Q: The target is a putative bacterial HTH domain antitoxin.

Target sequence: MRVAVDLPNDFVEMLTEQAIAKEMRLAYALSLFKDARITIAKAAELAGITIYEFMAACKANRIPVIEVSREELVQELQSIGRHP

Starting antibody Fv, with the heavy chain (HC) and light chain (LC) each numbered sequentially: VH: EVQLVESGGGLVQPGGSLRLSCAASGFTFSNYLMNWVRQAPGKGLEWVGEIAGVLGIITTHYAESVKGRFTISRDDSKNSLYLQMNSLKTEDTAVYYCARDSNLLGGLGFPPTPFDPWGQGTTVTVSS VL: DIVMTQTPLSLSVTPGQPASISCKSSQSVLFNPDISELNWVLQKPGQSPQRLIYEASNRFSGVPDRFSGSGSGTDFTLKISRVEAEDVGVYYCMQDLGLPTFGQGTKLEIK

Modelled complex:
């Protein structure tokens, strides 16, 4: 689904639309994940990035992933082909 | 060889400004969260602030003691980290280190590299 | 801020004997149920700090196996099984879950 938003020029004047959209999707995904409203897999999908890139964003924003069960995390790592 | 080299330290009067640089080499600089840590003479380590770039989005955090006065920036094309220090106080006198923090792509369940390596430090003296 | 408290603050050890340093955090430093964001750093005399341990118990590459870390959540320990002269310096624990904070440091000396 596409969502149009109006943003004040003085906040976004030096950014491309593509850069703004990417930053907004990541910020939204981080917020929903932080509040336990979506799983880490859904957050990564919403942000349009891999689960590993999303975990990096969590670390950069000091968001613990403690709500993620060990079983859920192992399953997500296996589903993207990351295996020892 | 992975290296970090700080520069730009010196003597400055209270209320003055100084800009520190940290030159990085031997690793993919853009993948890492970077920190500034300081050590006042004869004292322990104090975290100053951090900067990360994930997918081109810059995130910074600062210790309360420096918030509003210090600004961290990075130039990934030059493999360089910067610390702009304004409104300097005598308590800002310290050796300033840059340190490479976690590989942001390392993630959970993979070996991180927190605070490895550290630079040699650059000395800032704030005195009348 | 998460406060890190080290004990003891100073330690004198006969060469070849063990040493143990405690680090306690004011709140949990768990990132997830399996990972504590607790690191140990050594600053040798006249040198910049250097890595030792990450995630409470994992040695960085090149760190001798006489160094070991243990603990989870809020209580952590660094042990040196046989202290050598090159181990002299100040040991810091630091947490990396929230905005990074360091313990006060523990100075290790040889008797």
């Amino acid at each position: 689904m596409r969502v149009a938003v109006d943003l004040p020029n003085d906040f976004v004047e030096m950014l491309t639309e593509q850069a703004i959209a990417k930053e907004m999707r990541l910020a939204y995904a981080l917020s929903l994940f932080k509040d336990a409203r979506i799983t880490i897999a859904k957050a990564a999908e919403l942000a349009g990035i891999t689960i590993y890139e999303f975990m990096a964003a969590c670390k950069a924003n000091r968001i613990p992933v403690i709500e993620v069960s060990r079983e859920e995390l192992v399953q997500e790592l296996q589903s993207i082909g990351r295996h020892p | 060889e992975v290296q970090l080299v700080e520069s730009g330290g010196g003597l400055v009067q209270p209320g003055g400004s100084l800009r520190l640089s940290c030159a990085a080499s031997g690793f993919t600089f853009s993948n890492y969260l970077m920190n500034w840590v300081r050590q006042a003479p004869g004292k322990g380590l104090e975290w100053v602030g951090e900067i990360a770039g994930v997918l081109g989005i810059i995130t910074t955090h600062y210790a309360e003691s420096v918030k509003g006065r210090f600004t961290i920036s990075r130039d990934d094309s030059k493999n360089s980290l910067y610390l702009q220090m304004n409104s300097l106080k005598t308590e800002d006198t310290a050796v300033y280190y840059c340190a490479r923090d976690s590989n942001l792509l390392g993630g959970l369940g993979f070996p991180p590299t927190p605070f490895d390596p550290w630079g040699q430090g650059t000395t800032v003296t704030v005195s009348s | 801020d998460i406060v890190m408290t080290q004990t003891p603050l100073s330690l004198s050890v006969t060469p070849g004997q063990p040493a143990s340093i405690s680090c306690k955090s004011s709140q949990s430093v768990l990132f997830n149920p399996d990972i504590s964001e607790l690191n140990w750093v050594l600053q040798k005399p006249g040198q910049s700090p250097q890595r030792l341990i990450y995630e409470a118990s994992n040695r960085f590459s090149g760190v001798p196996d006489r160094f070991s870390g243990s603990g989870s959540g809020t209580d952590f320990t660094l042990k040196i099984s046989r202290v050598e002269a090159e181990d002299v310096g100040v040991y810091y624990c630091m947490q990396d879950l929230g905005l990074p904070t360091f313990g006060q440091g523990t100075k290790l000396e040889i008797k």

A: None of these antibodies has been made or assayed, so every structure and outcome is a prediction.

Q: What does HC L104K/F110E do?

A: It scores level with the starting sequence, which remains the parent sequence. Two hydrophobic residues in CDR-H3 become charged, but neither version has a dependable placement on the target, so there are no contacts to compare.

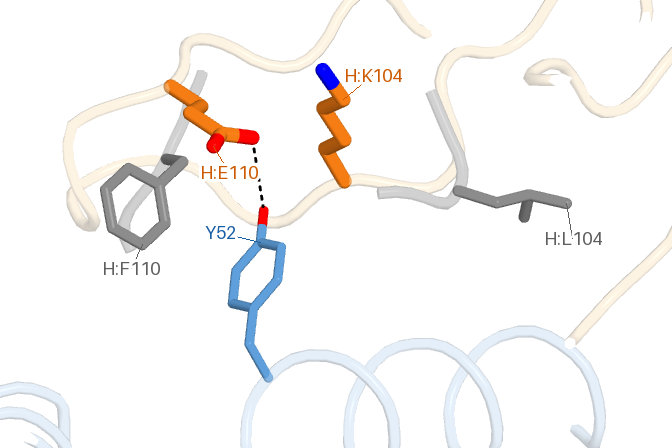
HC L104K/F110E near target Tyr52, with the old binder laid onto the new pose; old side chains are gray, new ones orange and target residues blue. Throughout, dashed lines are the polar contacts of just the one model drawn; the text goes by what most predictions agree on, which may be fewer bonds.

Q: What about HC F110W with LC L97E?

A: The pair is computed to be neutral and is not kept. It enlarges an aromatic ring in CDR-H3 and puts an acid in CDR-L3, and the binding mode stays uncertain.

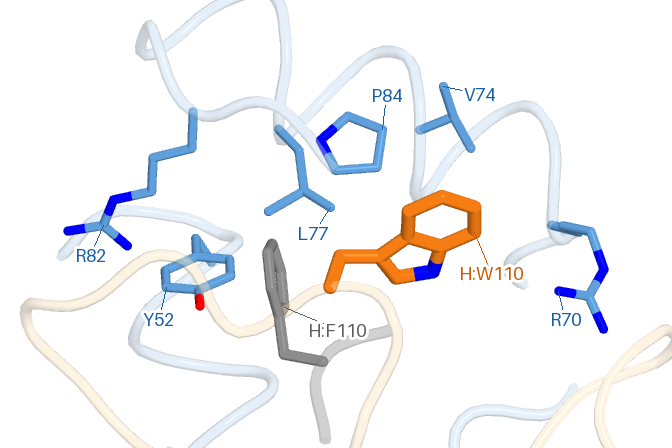
HC F110W with target Tyr52, Arg70, Val74 and Leu77.

Q: And HC L33Y with LC D96N?

A: No real change is predicted, so the parent sequence stands. CDR-H1 gains an aromatic ring and CDR-L3 loses a negative charge. With the antibody still unsettled on the target, this tie says little about what either position needs in a formed interface.

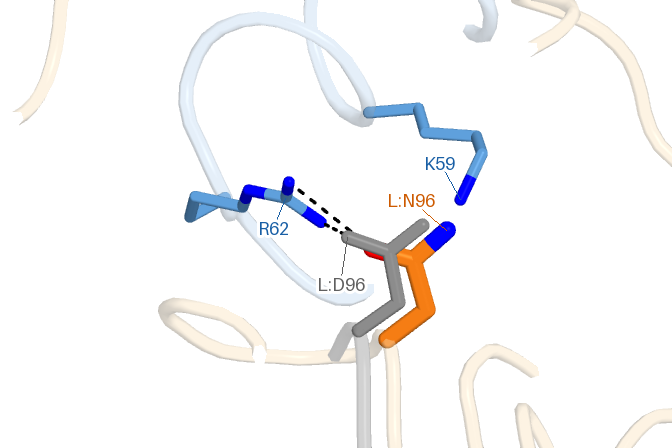
LC D96N with target Lys59 and Arg62.

Q: How does HC E50P fare?

A: It is computed to be unfavorable. Proline removes a charge and a backbone NH from CDR-H2, which could disturb the local structure, but neither model is reliable enough for contacts to explain the drop.

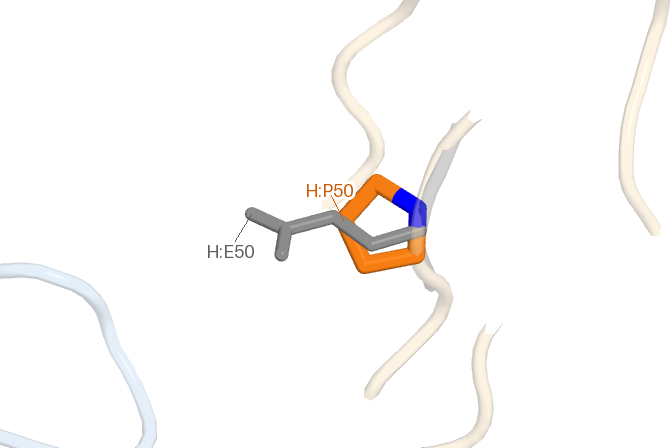
HC E50P, with the old binder laid onto the new pose and no target residue close enough to draw.

Q: What happens with LC P33R?

A: This edit is expected to enhance affinity, and the mutant becomes the parent sequence. Where the proline version has no clear binding mode, this one docks in a defined way. LC Arg33, in CDR-L1, forms a backbone-to-backbone hydrogen bond with target Ile66, a hydrogen bond to the backbone of target Glu67 and a salt bridge with target Glu72. Its long, positive side chain plausibly anchors the loop to this acidic stretch.

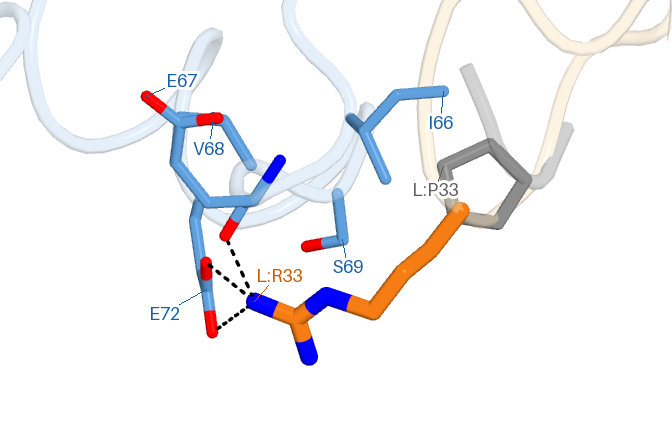
LC P33R with target Ile66, Glu67, Val68, Ser69 and Glu72.

Q: And LC R33I at the same position?

A: It scores below the parent sequence, and the docking becomes uncertain again. Isoleucine can neither pair with the charge of target Glu72 nor donate a side-chain hydrogen bond to the target backbone. That suggests arginine contributes more than the mere removal of proline.

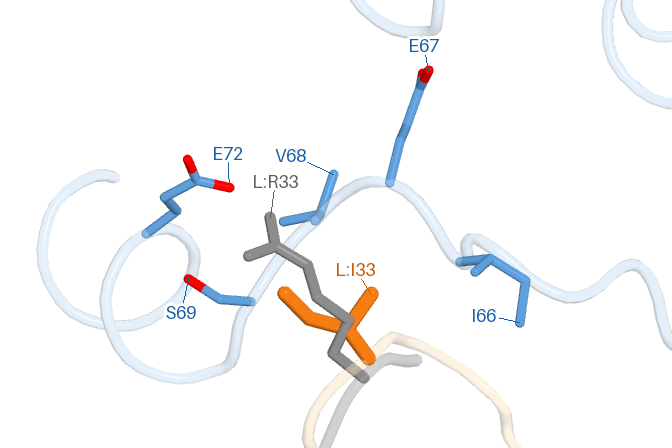
LC R33I with target Ile66 through Ser69 and Glu72.

Q: What does HC L33P do?

A: It is predicted to be damaging. HC Leu33, in CDR-H1, only grazes target Ala60 and Arg62, so its contacts hardly explain the result. The mutant cannot be placed reliably, perhaps because proline distorts the loop's backbone.

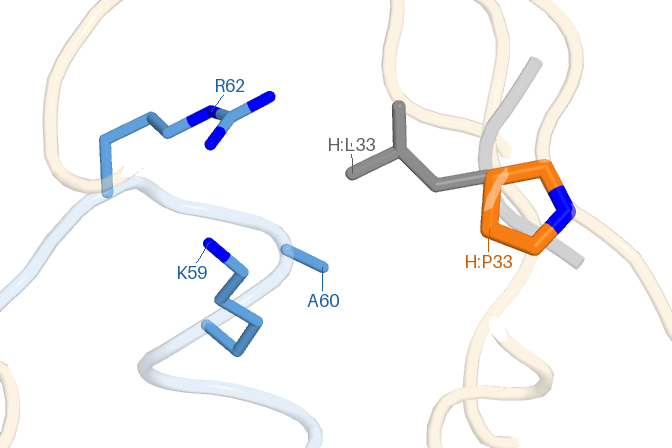
HC L33P with target Lys59, Ala60 and Arg62.

Q: How about LC N32F/G98S?

A: This mutant scores far below the parent sequence. Before the edits, LC Asn32 in CDR-L1 rests against target Val65, and the backbone of LC Gly98 in CDR-L3 hydrogen-bonds to target Arg62. Afterward there is no trustworthy arrangement. A rigid ring may crowd the first site, or serine may disfavor a backbone shape that glycine allows, but the two effects cannot be separated.

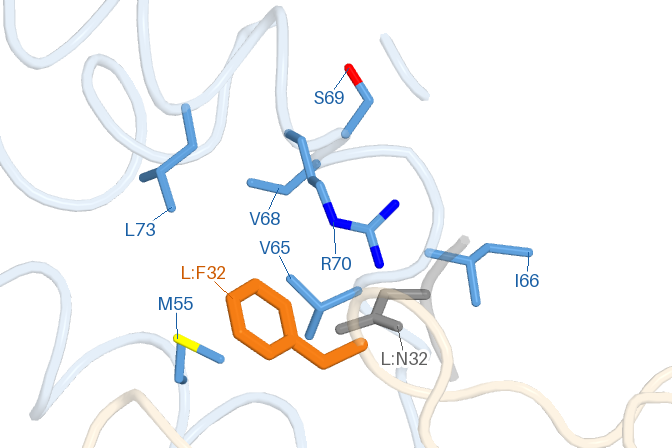
LC N32F with target Met55, Val65, Val68 and Arg70.

Q: What is the outcome for HC L55K?

A: It is expected to reduce affinity. HC Leu55, in CDR-H2, lies against target Ile49 and Glu53, whereas the lysine mutant has no settled position. Although lysine could in principle pair with that glutamate, the site seems to prefer leucine's nonpolar packing.

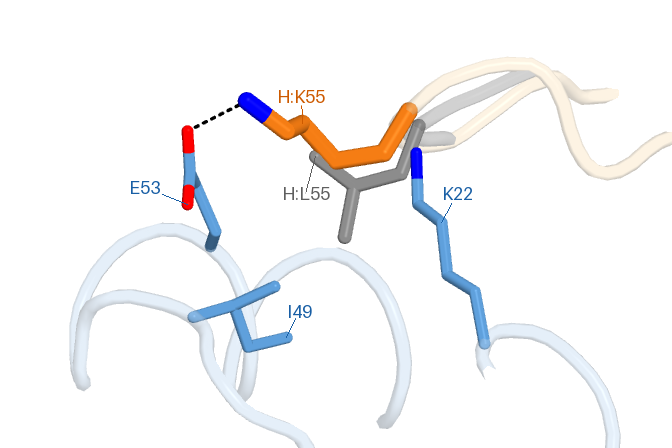
HC L55K with target Lys22, Ile49 and Glu53.

Q: And LC N32V/E55Q?

A: The pair is computed to be unfavorable. LC Val32 touches target Val65 as asparagine does, but LC Gln55 in CDR-L2 gives up the glutamate's salt bridge with target Arg70. Nearby, LC Phe31 trades target Met55 for Lys59, and LC Arg33 adds contacts with target Val68 and Ser69. The lost charge pair is a possible cause, though neither edit is examined alone.

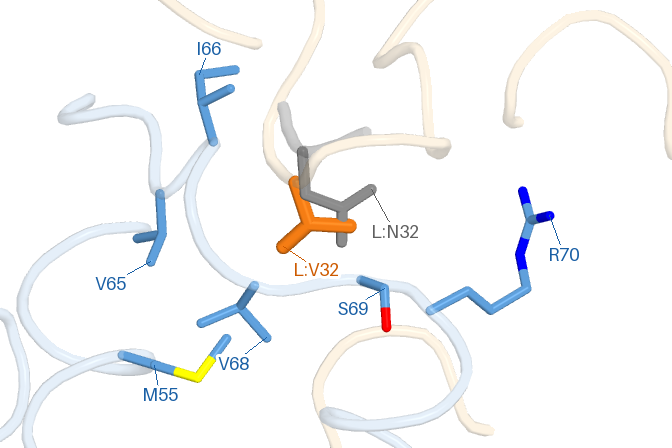
LC N32V with target Met55, Val65, Val68 and Arg70.

Q: What about LC N32S/R33K?

A: It is predicted to be damaging, and the binding mode is no longer clear. Lysine keeps the positive charge but lacks the branched guanidinium group that may let LC Arg33 reach both target Glu72 and the Glu67 backbone. Serine also offers less surface than asparagine to target Val65. Either change could be responsible.

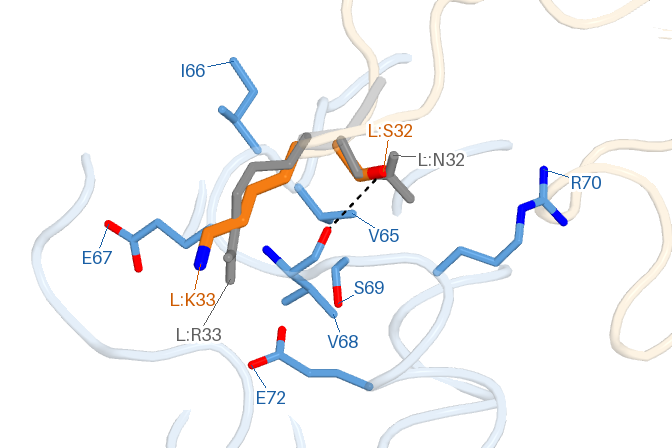
LC N32S/R33K with target Val65 through Arg70 and Glu72.

Q: How does LC D96Y compare?

A: It scores below the parent sequence. LC Asp96, in CDR-L3, engages target Lys59 and Arg62 through salt bridges and backbone hydrogen bonds. The tyrosine mutant has no dependable placement, probably because a bulky neutral ring cannot stand in for a small acid beside two positive charges.

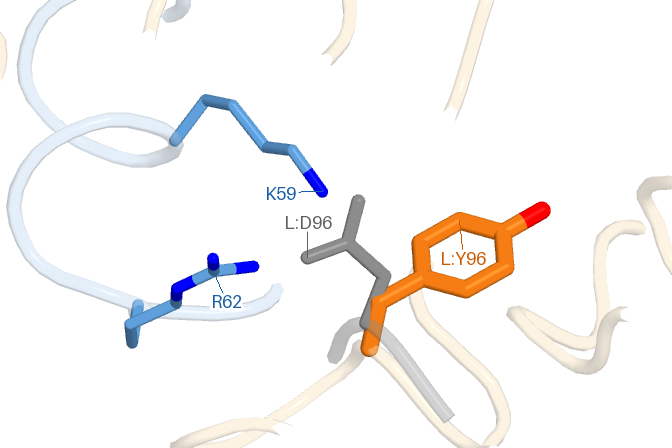
LC D96Y with target Lys59 and Arg62.

Q: What does HC L55G do?

A: It is expected to reduce affinity sharply. Glycine removes the side chain that covers target Ile49 and Glu53, and the docking becomes ill-defined. Together with the lysine result, this suggests a need for nonpolar bulk here, although extra loop flexibility may also hurt.

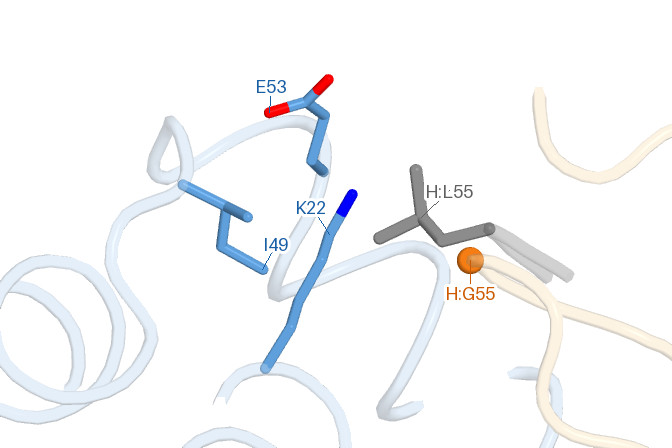
HC L55G with target Lys22, Ile49 and Glu53.

Q: And HC L105P with LC L97V?

A: The combination is predicted to be advantageous and becomes the parent sequence. In CDR-H3, HC Leu105 leans on target Ala56, while proline there has no lasting target contact. LC Val97 sits against target Pro64, which leucine only brushes.

Elsewhere, HC Leu104 gains packing with target Tyr52 and Met55, and the HC Gly106 backbone bonds to target Arg70. In exchange, LC Phe31 loses its contacts with target Met55 and Ile66, and LC Glu55 loses its salt bridge to target Arg70. Proline may shape CDR-H3 so that its neighbors fit better, but the gain could also come from valine.

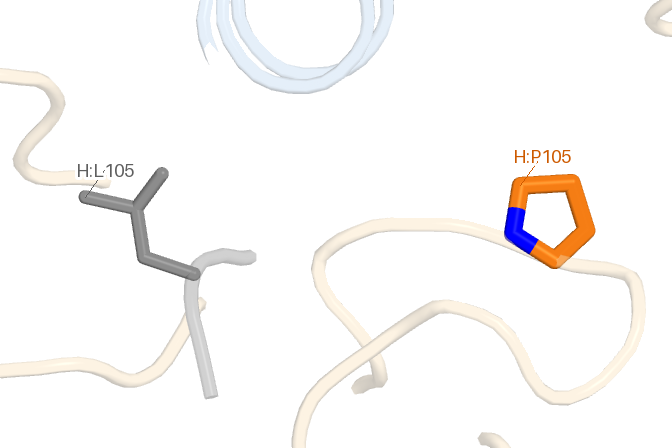
HC L105P, with the old binder laid onto the new pose and no target residue close enough to draw.

Q: What happens with LC D96W?

A: It is computed to be strongly unfavorable. Tryptophan lies against target Lys59 and keeps a backbone hydrogen bond to target Arg62, but the aspartate's salt bridges vanish. HC Leu108, LC Phe31 and LC Asn32 also lose contacts with target Tyr52, Lys59 and Val65, respectively. New salt bridges from HC Asp101 to target Lys59 and from LC Glu55 to target Arg70 apparently cannot compensate. As with tyrosine, a large ring seems ill-suited to this basic patch.

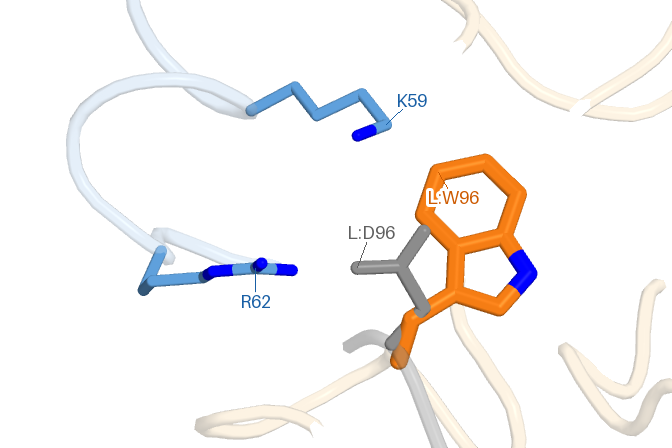
LC D96W with target Lys59 and Arg62.

Q: How about LC E37H?

A: This mutant scores below the parent sequence. LC Glu37, in CDR-L1, forms a salt bridge with target Lys59, while histidine makes no persistent contact. HC Asp101 picks up that lysine, but among other shifts LC Phe31 loses it and HC Leu108 loses its bond to target Tyr52. A mostly neutral histidine is probably a poor substitute for the acid.

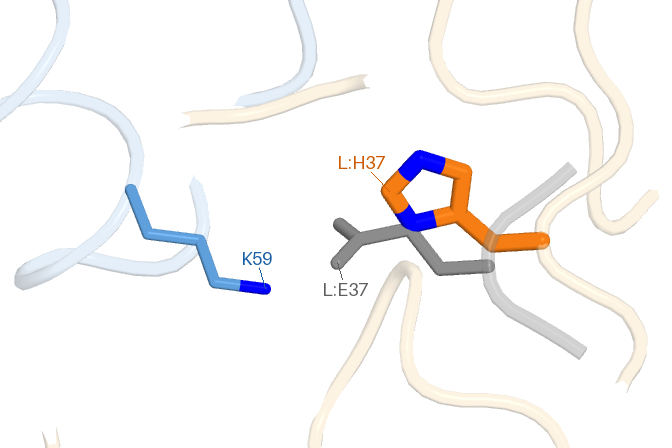
LC E37H with target Lys59.

Q: What about HC N103Y with LC V97L?

A: The pair is predicted to be tolerated, without a gain, so it is not carried forward. In CDR-H3, HC Tyr103 presses on target Ala56 and Lys59, which asparagine only skims. LC Leu97 exchanges valine's packing with target Pro64 for a backbone hydrogen bond to target Arg62. Other contacts appear, including the LC Phe31 backbone bond to target Ile66, but HC Gly106 and Leu108 lose their bonds to target Arg70 and Tyr52. The gains and losses may simply cancel.

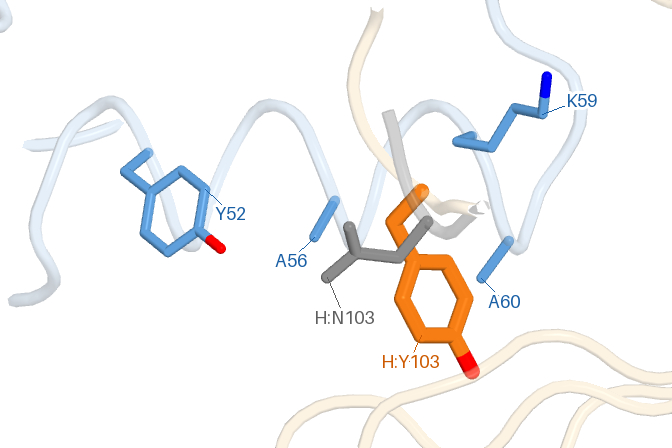
HC N103Y with target Tyr52, Ala56, Lys59 and Ala60.

Q: And HC S102T with LC N32M?

A: The mutant is computed to be favorable, and both edits are kept. HC residue 102, in CDR-H3, makes only glancing contact with target Lys59 as either serine or threonine. LC Asn32 touches target Val65 and Val68 and bonds to the latter's backbone, whereas methionine reaches target Met55 and Arg70. HC Asp101 also gains a salt bridge with target Lys59, and LC Phe31 regains its backbone bond to target Ile66. A flexible nonpolar chain may suit target Met55 and the aliphatic part of Arg70, though threonine's share is unknown.

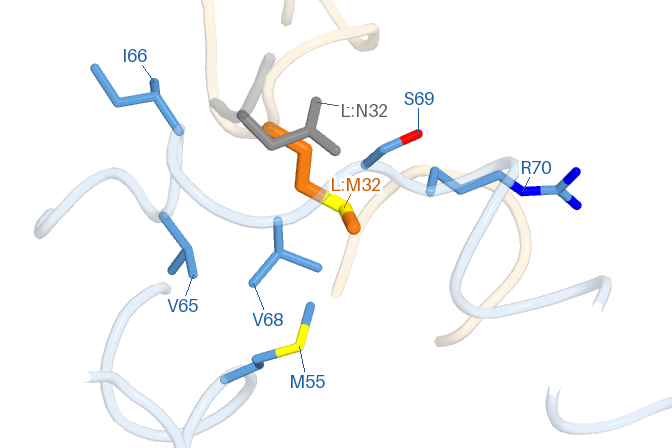
LC N32M with target Met55, Val65, Val68 and Arg70.

Q: Which design ranks highest overall?

A: The one carrying HC S102T/L105P and LC N32M/P33R/L97V, which scores far above the start and has a confidently predicted interface.

Its sequence: VH: EVQLVESGGGLVQPGGSLRLSCAASGFTFSNYLMNWVRQAPGKGLEWVGEIAGVLGIITTHYAESVKGRFTISRDDSKNSLYLQMNSLKTEDTAVYYCARDTNLPGGLGFPPTPFDPWGQGTTVTVSS VL: DIVMTQTPLSLSVTPGQPASISCKSSQSVLFMRDISELNWVLQKPGQSPQRLIYEASNRFSGVPDRFSGSGSGTDFTLKISRVEAEDVGVYYCMQDVGLPTFGQGTKLEIK

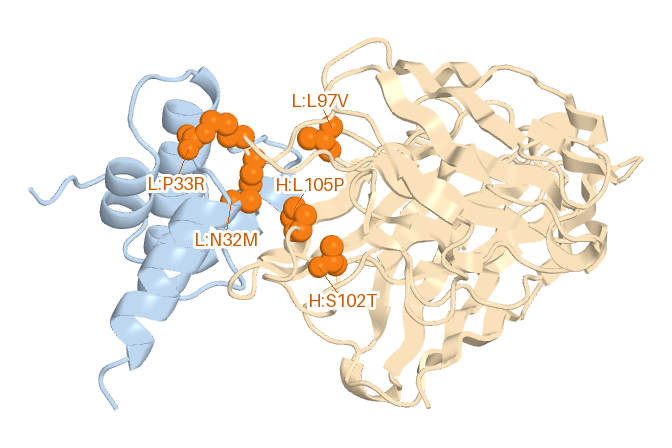
The whole final complex, with the target pale blue, the binder pale orange and side chains that differ from the start as orange spheres.

Q: What does this target want from a binder?

A: The predictions favor acids around target Lys59 and Arg62. Single edits support LC Asp96 and LC Glu37, and HC Glu50 and HC Asp101 join the same modelled network. Along target Val65 to Glu72, they favor backbone pairing with CDR-L1, with arginine at LC 33 reaching the glutamate.

They also favor nonpolar packing, most clearly from HC Leu55 against target Ile49 and Glu53. The best model adds HC Leu104 on target Tyr52 and Met55, LC Met32 on target Met55 and Arg70, and LC Val97 on target Pro64, although the evidence for these comes from paired edits.

They disfavor large aromatics at LC 96, histidine at LC 37, isoleucine or proline at LC 33, lysine or glycine at HC 55, and proline at HC 33 or HC 50. More tentatively, they favor keeping glycine at LC 98, where the backbone bonds to target Arg62.